Client: The target is a bacterial PpiC-type peptidyl-prolyl cis-trans isomerase: MSLGTEEYRIGEIFLAATEENKPQVFANAEKIVEQLKQGGSFVAYARQYSEASTAAVGGDLGWIRLAQLPTELATTAASMGPGQLAGPVEIRGGFSILYLIDKREGHHHHHH

The starting minibinder is: MSIEEEVRELLREYDEAMRFFRRLLRNFTRQSEELFELLENPGSASREELRRRAGAIANLQEWIEVNAELAEELMAELIRLFRELIRQR

A model of the two together, with the target as the first chain:
């Protein structure tokens, strides 16, 4: 299997959901996406709303490869360009909103 | 690229992947301990909050599953390259 050389710098906002409240959490996630499209700060929204451990650092996952992401997120990220939002994406335990900060080739990370 | 250069690159990739994977494992442990502490003190958090925390832990489990598979693949690739280097000696 190819491991790939491309790296993605991705921001994530994760909203936890139960079976009972899934429609409400999805609707909340959609409102967050709309507000981000209108100019809201992804970092601020991640700090305020994300239930992932990365919330404290504004949702920033750092430079990662698609193979490090759950399948649904990897598929979504592969179709994104820098500066784009995507989501809500259903994943185990809830929904995620992704922001693609940048892309790079894996061989360039040691030159900086 | 020589096989030695490939091994050096793969070792760096492995090290980066393992740092990320270890972080996921630490977060899973910490969040599990925090949830259990709340469960030991009835009334300390709402049922909804407890379920949200359990959902976040399940989410981490999915990340851990994906990264465990990646770690296995990187180790297998390293072993193949080591065998080739030994053959060249």
């Amino acid at each position: 299997m190819s491991l790939g050389t491309e790296e993605y710098r991705i921001g994530e906002i994760f909203l936890a959901a139960t079976e009972e409240n899934k429609p409400q959490v999805f609707a909340n996630a959609e409102k967050i996406v709309e507000q981000l499209k209108q100019g809201g700060s992804f970092v601020a929204y991640a700090r305020q709303y994300s239930e992932a451990s990365t919330a404290a650092v504004g949702g920033d996952l750092g430079w990662i490869r698609l193979a490090q992401l759950p399948t649904e997120l990897a598929t979504t990220a592969a179709s994104m360009g820098p500066g784009q939002l995507a989501g809500p994406v259903e994943i185990r335990g809830g929904f995620s909103i992704l922001y693609l900060i940048d892309k790079r080739e894996g061989h360039h990370h040691h030159h900086h | 690229m020589s096989i030695e250069e490939e091994v050096r690159e793969l070792l760096r990739e492995y090290d980066e992947a393992m740092r990320f994977f270890r972080r996921l494992l630490r977060n899973f442990t910490r969040q599990s301990e925090e949830l259990f502490e709340l469960l030991e003190n009835p009334g300390s958090a709402s049922r909804e909050e407890l379920r949200r925390r359990a959902g976040a832990i399940a989410n981490l489990q999915e990340w851990i599953e994906v990264n465990a598979e990646l770690a296995e693949e990187l180790m297998a690739e390293l072993i193949r390259l080591f065998r080739e280097l030994i053959r060249q000696r």

Consultant: Every structure and outcome here is a computed prediction, plausible but unverified by measurement.

Client: Is R30T+Q31L+N59I+L74Y an improvement over the starting design?

Consultant: No, it's a large predicted step backward. Binder N59, on the second helix, lies against target F14 and hydrogen-bonds to the backbone of target R92. Isoleucine keeps the F14 contact but has no polar group for that bond. Binder Y74 loses leucine's contact with target L3, and the swaps at 30 and 31 give up light touches on target S53. The missing bond is a plausible cause, though no swap is isolated.

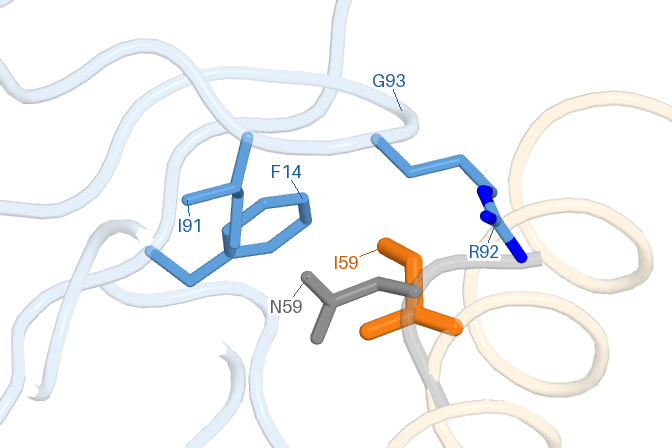
N59I near target F14, I91, R92 and G93, with the old side chain gray, the new one orange and target residues blue. Each close-up shows one of several predicted models, with close polar atoms joined by dashes; the text follows the consensus of the predictions, so the two can differ.

Client: How would F20N+L70N+E73N change the binder's engagement with the target?

Consultant: It weakens predicted engagement sharply. Binder F20, on the first helix, rests on target I64 and Q68, while binder L70, on the second, covers target A67 and Q68. The small, polar asparagines only graze this patch, which suggests it needs more nonpolar bulk. Position 73 has no stable contact either way.

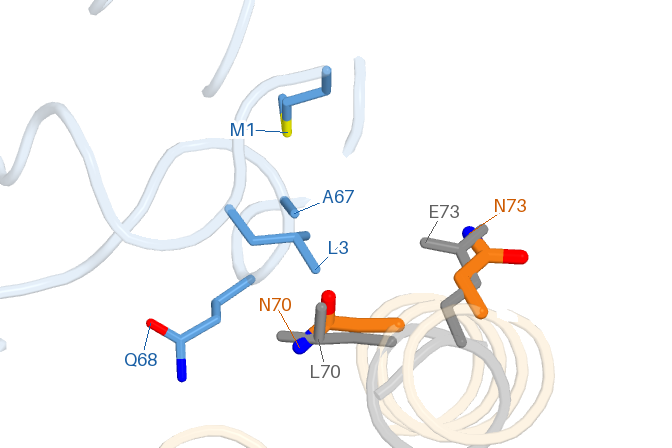
L70N and E73N with target M1, L3, A67 and Q68.

Client: Tell me if E9S+E16A+R52L+L74T compromises binding.

Consultant: Yes, predicted binding is compromised. Binder L52 finds target A16 but gives up arginine's salt bridge to target E51. Alanine at binder 16 drops a hydrogen bond to target H109, threonine at 74 leaves target L3, and serine at 9 only brushes the target's histidine tail. The new contacts apparently don't repay the losses.

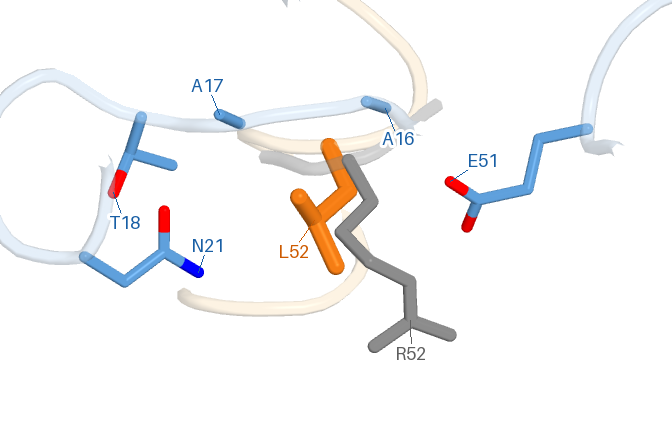
R52L among target A16, A17, T18, N21 and E51.

Client: Gain, loss or no change from F20N+N27P+R30F+E73D?

Consultant: A large predicted loss. Binder N20 again lets go of target I64. Proline at binder 27 still touches target S53 but loses asparagine's hydrogen bond, and may distort the first helix. Binder F30 and D73 make no lasting contact.

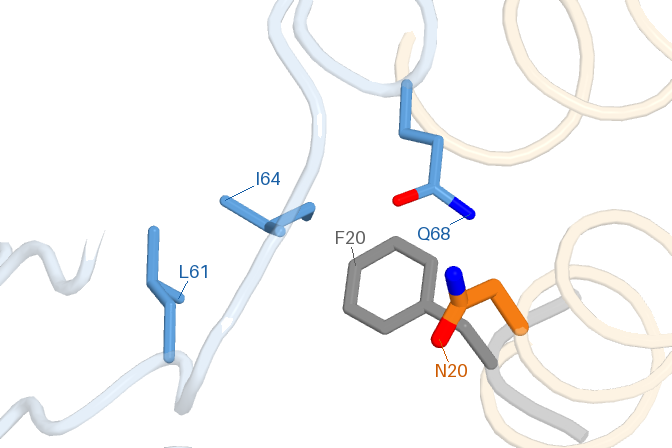
F20N beside target L61, I64 and Q68.

Client: Does L10R+N27K+Q31M improve on the best design so far?

Consultant: No, it's a step backward in the model. Binder K27 keeps both the contact and the hydrogen bond with target S53, and binder M31 skims that serine as glutamine did. Binder R10 trades a faint touch on target L3 for one on S2. These contacts don't explain the decline.

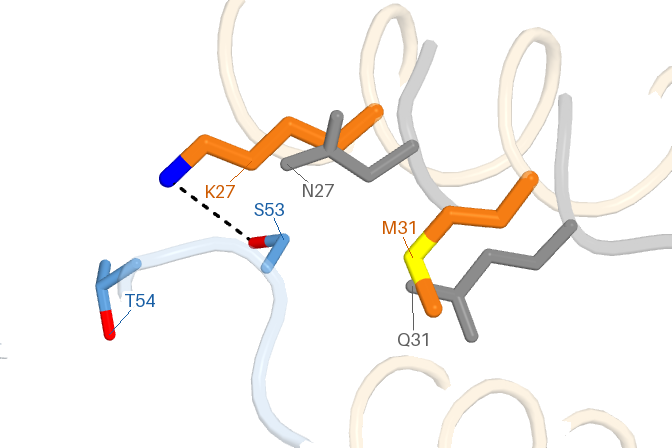
N27K and Q31M beside target S53 and T54.

Client: What would E13N+E48D+R52N+L74I do to engagement?

Consultant: It leaves predicted engagement about the same, so the starting design stays. Two salt bridges become hydrogen bonds to the same partners: binder N13 to target R65, and binder N52 to target E51. N52 also meets target A16. Binder I74 loosens its hold on target L3, and binder D48 loses a slight touch on target N21. Neutral polar groups seem adequate at 13 and 52.

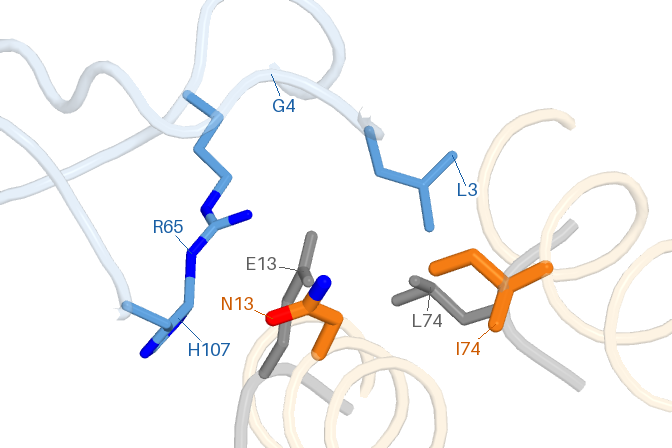
E13N and L74I with target L3, G4, R65 and H107.

Client: Does E16A+E48S+N67D compromise binding?

Consultant: Yes, predicted binding suffers badly, and the model cannot place the binder reliably. In the starting design, binder N67 hydrogen-bonds to the backbone of target Q68. If its amide is the donor, aspartate cannot stand in. Binder E16's bond to target H109 and E48's light touch on target N21 are also at stake, so the cause is uncertain.

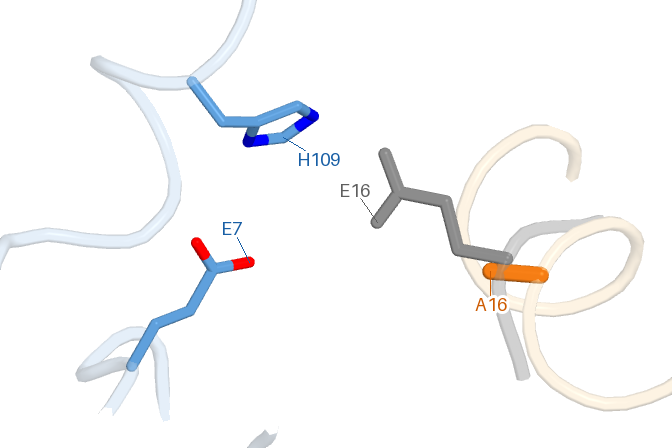
E16A near target E7 and H109, with the variant overlaid on the earlier design's pose.

Client: Is E13W+R52T+N59I a gain, a loss or no change?

Consultant: A large loss, as modelled. Binder W13 lies against target R65 and Q68, and binder T52 against target E51, but both salt bridges go. Binder I59 touches target F14, I91 and R92, yet positions 59 and 62 both lose their hydrogen bonds to the R92 backbone. Added nonpolar contact appears a poor substitute for anchoring this loop.

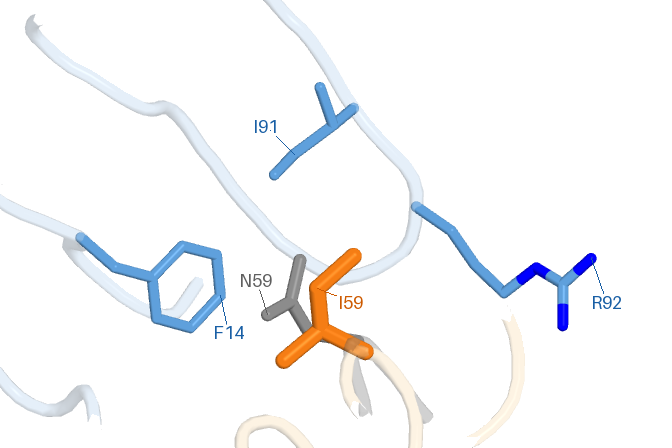
N59I against target F14, I91 and R92.

Client: Is E13N+N59D+E77P an improvement?

Consultant: No, it's a big predicted step backward, with no dependable placement on the target. E13N was tolerated in an earlier combination, so suspicion falls on the others. Aspartate at binder 59 lacks the amide that probably donates to target R92's backbone, and would bring negative charge near target E12. Proline at binder 77, a position with no stable contact before, may break the second helix.

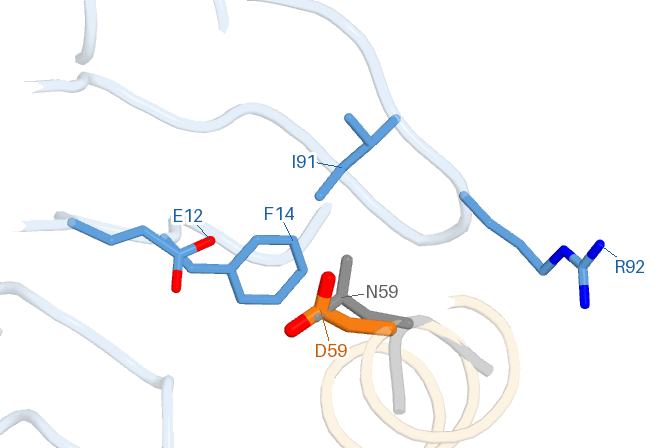
N59D with target E12, F14, I91 and R92.

Client: How would E9V+E13D+E77N change engagement?

Consultant: Predicted engagement is essentially unchanged, and the swaps aren't kept. Binder D13 preserves the salt bridge to target R65 and adds contact with target L3. Binder V9 and N77 pick up target H108 and M1, while binder V66 slips off target Q68 and L69. Contacts at the target's probably flexible ends may be worth little, or may just offset that slip.

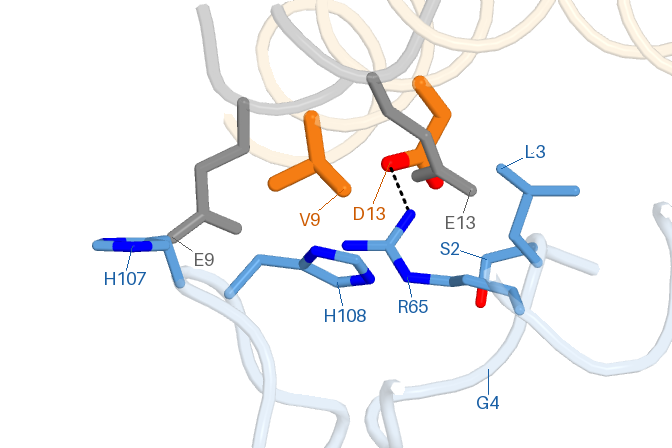
E13D and E9V with target S2, L3, G4, R65, H107 and H108.

Client: Tell me if N59G+W63M+L70Y compromises binding.

Consultant: Yes, binding is predicted to weaken. Binder W63 spans a hydrophobic patch of target L61, L69, P70 and L73, and the slimmer methionine reaches only L69 and P70. Binder G59 bonds to target R92 backbone to backbone, but leaves target F14. Binder Y70 keeps leucine's contacts with target A67 and Q68, so thinner packing at 59 and 63 is the likelier cost.

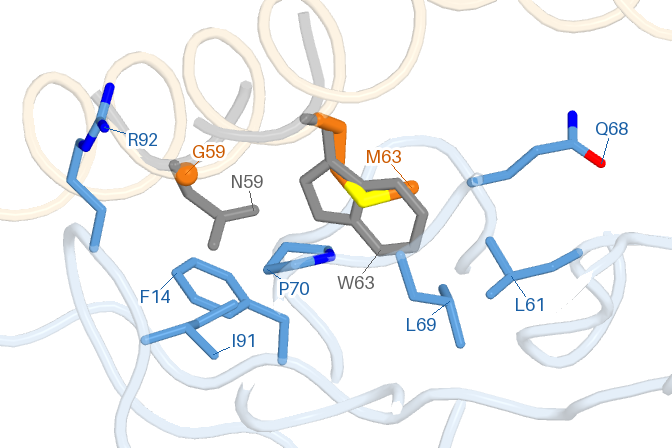
W63M and N59G with target F14, L61, Q68, L69, P70, I91 and R92.

Client: Gain, loss or no change from E48D+A58G+E62L+N67A?

Consultant: A heavy predicted loss, and the binder shifts. Binder L62 touches target P70 and I91 but loses glutamate's bond to the target R92 backbone, and binder N59 loses its own, turning to target E12. Binder A67 no longer holds target Q68, binder G58 hardly meets R92, and binder D48 makes no stable contact. Losing backbone anchors at two sites plausibly lets the helix slide.

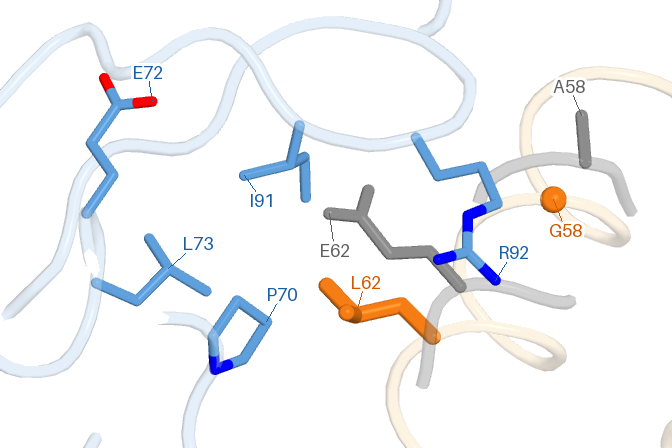
E62L and A58G with target P70, E72, L73, I91 and R92.

Client: Does E16D+N67K+L74I beat the best design so far?

Consultant: No, it falls far behind in the prediction, and the binder sits differently. In place of asparagine's bond to target Q68, binder K67 forms a salt bridge with target D60, close to the like charge of target R9. Binder D16 and I74 lose target H109 and L3. Lysine may be too long for the original site.

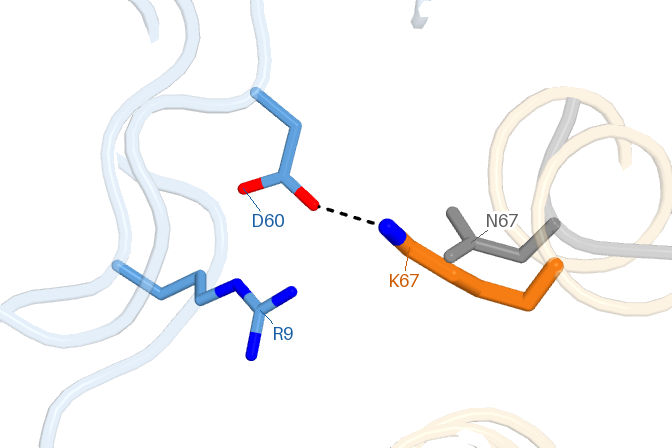
N67K with target R9 and D60, with the old binder overlaid on the new pose.

Client: How would Q31L+R52S+E77D affect engagement?

Consultant: It leaves modelled engagement about level, so the starting design remains. Binder S52 replaces the salt bridge to target E51 with a hydrogen bond, as asparagine did, suggesting that the bond matters more than the charge. Binder L31 gives up only a graze of target S53, and position 77 stays out of steady contact.

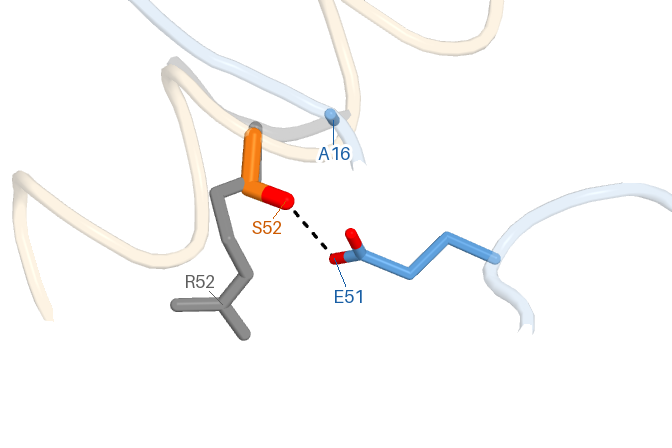
R52S near target A16 and E51.

Client: Tell me if F21Y+G55A+E62R compromises binding.

Consultant: It doesn't; it strengthens predicted binding, and this becomes the best design so far. Binder E62 sat near the like charge of target E72. Arginine turns that into a salt bridge and lies along target P70, I91 and R92, though it loses the backbone bond and sits near R92's positive charge. Binder A55 settles on target G93, which glycine only brushed, and should steady the helix. Position 21 makes no stable contact. Charge matching and a snugger fit may both help.

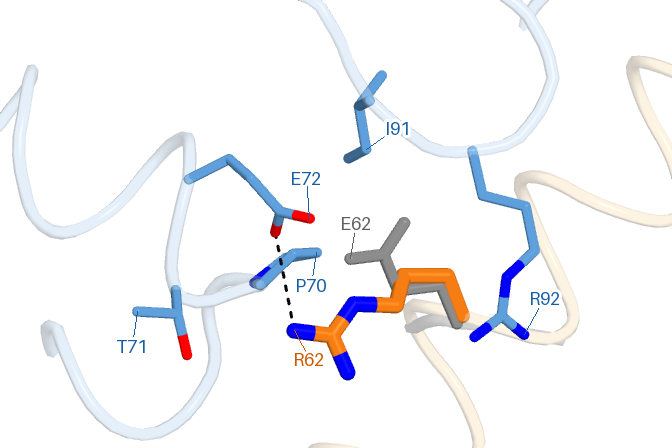
E62R with target P70, T71, E72, I91 and R92.

Client: Gain, loss or no change from adding E9A+E13I+R51E+L70Y to that design?

Consultant: A predicted gain, and all these swaps carry forward, though the contacts don't clearly say why. Binder Y70 covers target A67 and Q68 as leucine did, binder I13 rests on target R65 without a salt bridge, and binder A9 skims the histidine tail. Binder E51 even gives up contact with target T18 and turns a salt bridge with target E20 into a like-charge pairing. Elsewhere, binder R62 trades its links to target E72 and I91 for a hydrogen bond to target T71, and binder V66 regains target L69, lost in the previous variant.

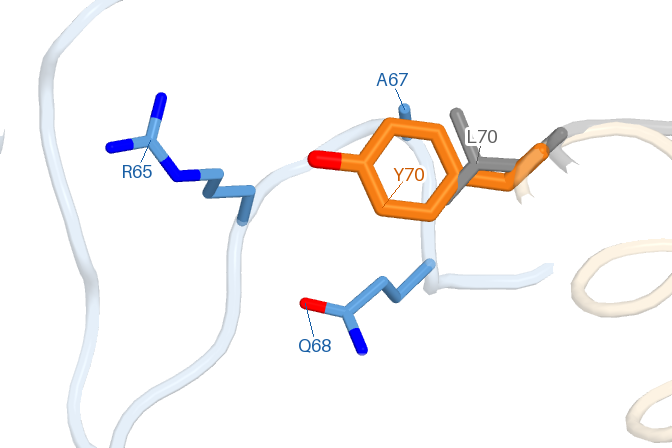
L70Y with target R65, A67 and Q68.

Client: Is R12A+W63R+E73Q an improvement over the best design so far?

Consultant: No, it's a large predicted step backward, with no trustworthy pose. Binder R12 and E73 had only glancing contacts with target H107 and M1. That points to W63R, which would put a charge where tryptophan covered target L61, L69, P70 and L73.

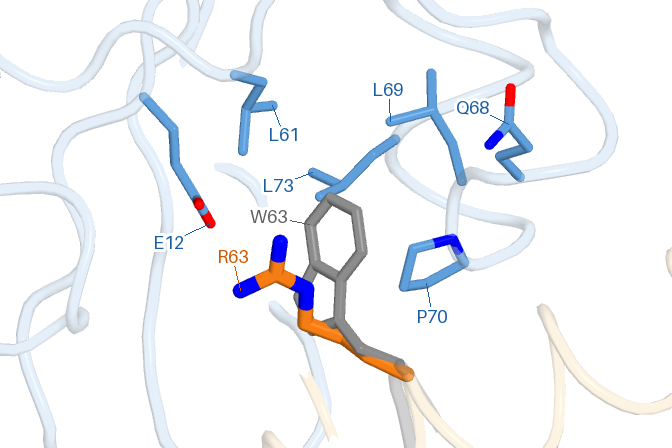
W63R with target E12, L61, Q68, L69, P70 and L73, with the variant overlaid on the earlier design's pose.

Client: Which design is best overall?

Consultant: The one carrying E9A+E13I+F21Y+R51E+G55A+E62R+L70Y, with a confidently modelled interface and better predicted binding than the start: MSIEEEVRALLRIYDEAMRFYRRLLRNFTRQSEELFELLENPGSASREELERRAAAIANLQRWIEVNAEYAEELMAELIRLFRELIRQR

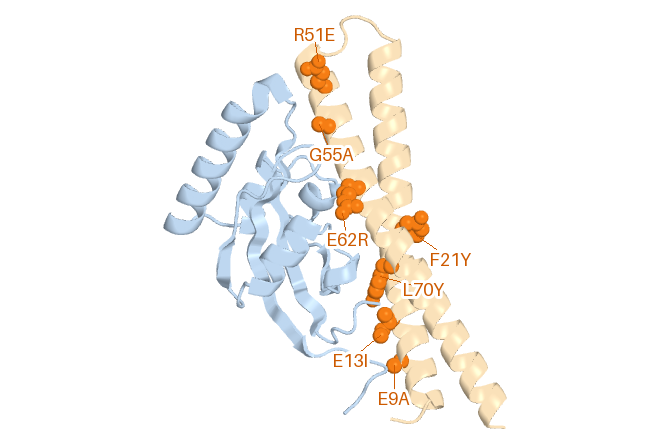
The final complex, with the target pale blue, the binder pale orange and side chains that differ from the start as orange spheres.

Client: What does this target want from a binder?

Consultant: The predictions favor an interface carried mainly by the binder's second helix. It needs a large hydrophobic side chain, W63, on the target's L61, L69, P70 and L73 patch, with V66 alongside. Binder N59 and N67 supply neutral amides for the backbones of target R92 and Q68, and binder E65 pairs with R92's charge. Binder F20 and a leucine or tyrosine at 70 cover target I64, A67 and Q68. Alanine at binder 55 and arginine at 62, near target T71 and E72, are favored together.

The edges look more forgiving: binder 13 accepts several side chains against target R65, and binder 52 does well with arginine or a hydrogen-bonding partner for target E51. The predictions disfavor shrinking or charging 63, replacing the asparagines at 59 and 67, small polar residues at 20 and 70, and prolines within the helices. Since swaps always come in groups, each single-position preference remains an inference.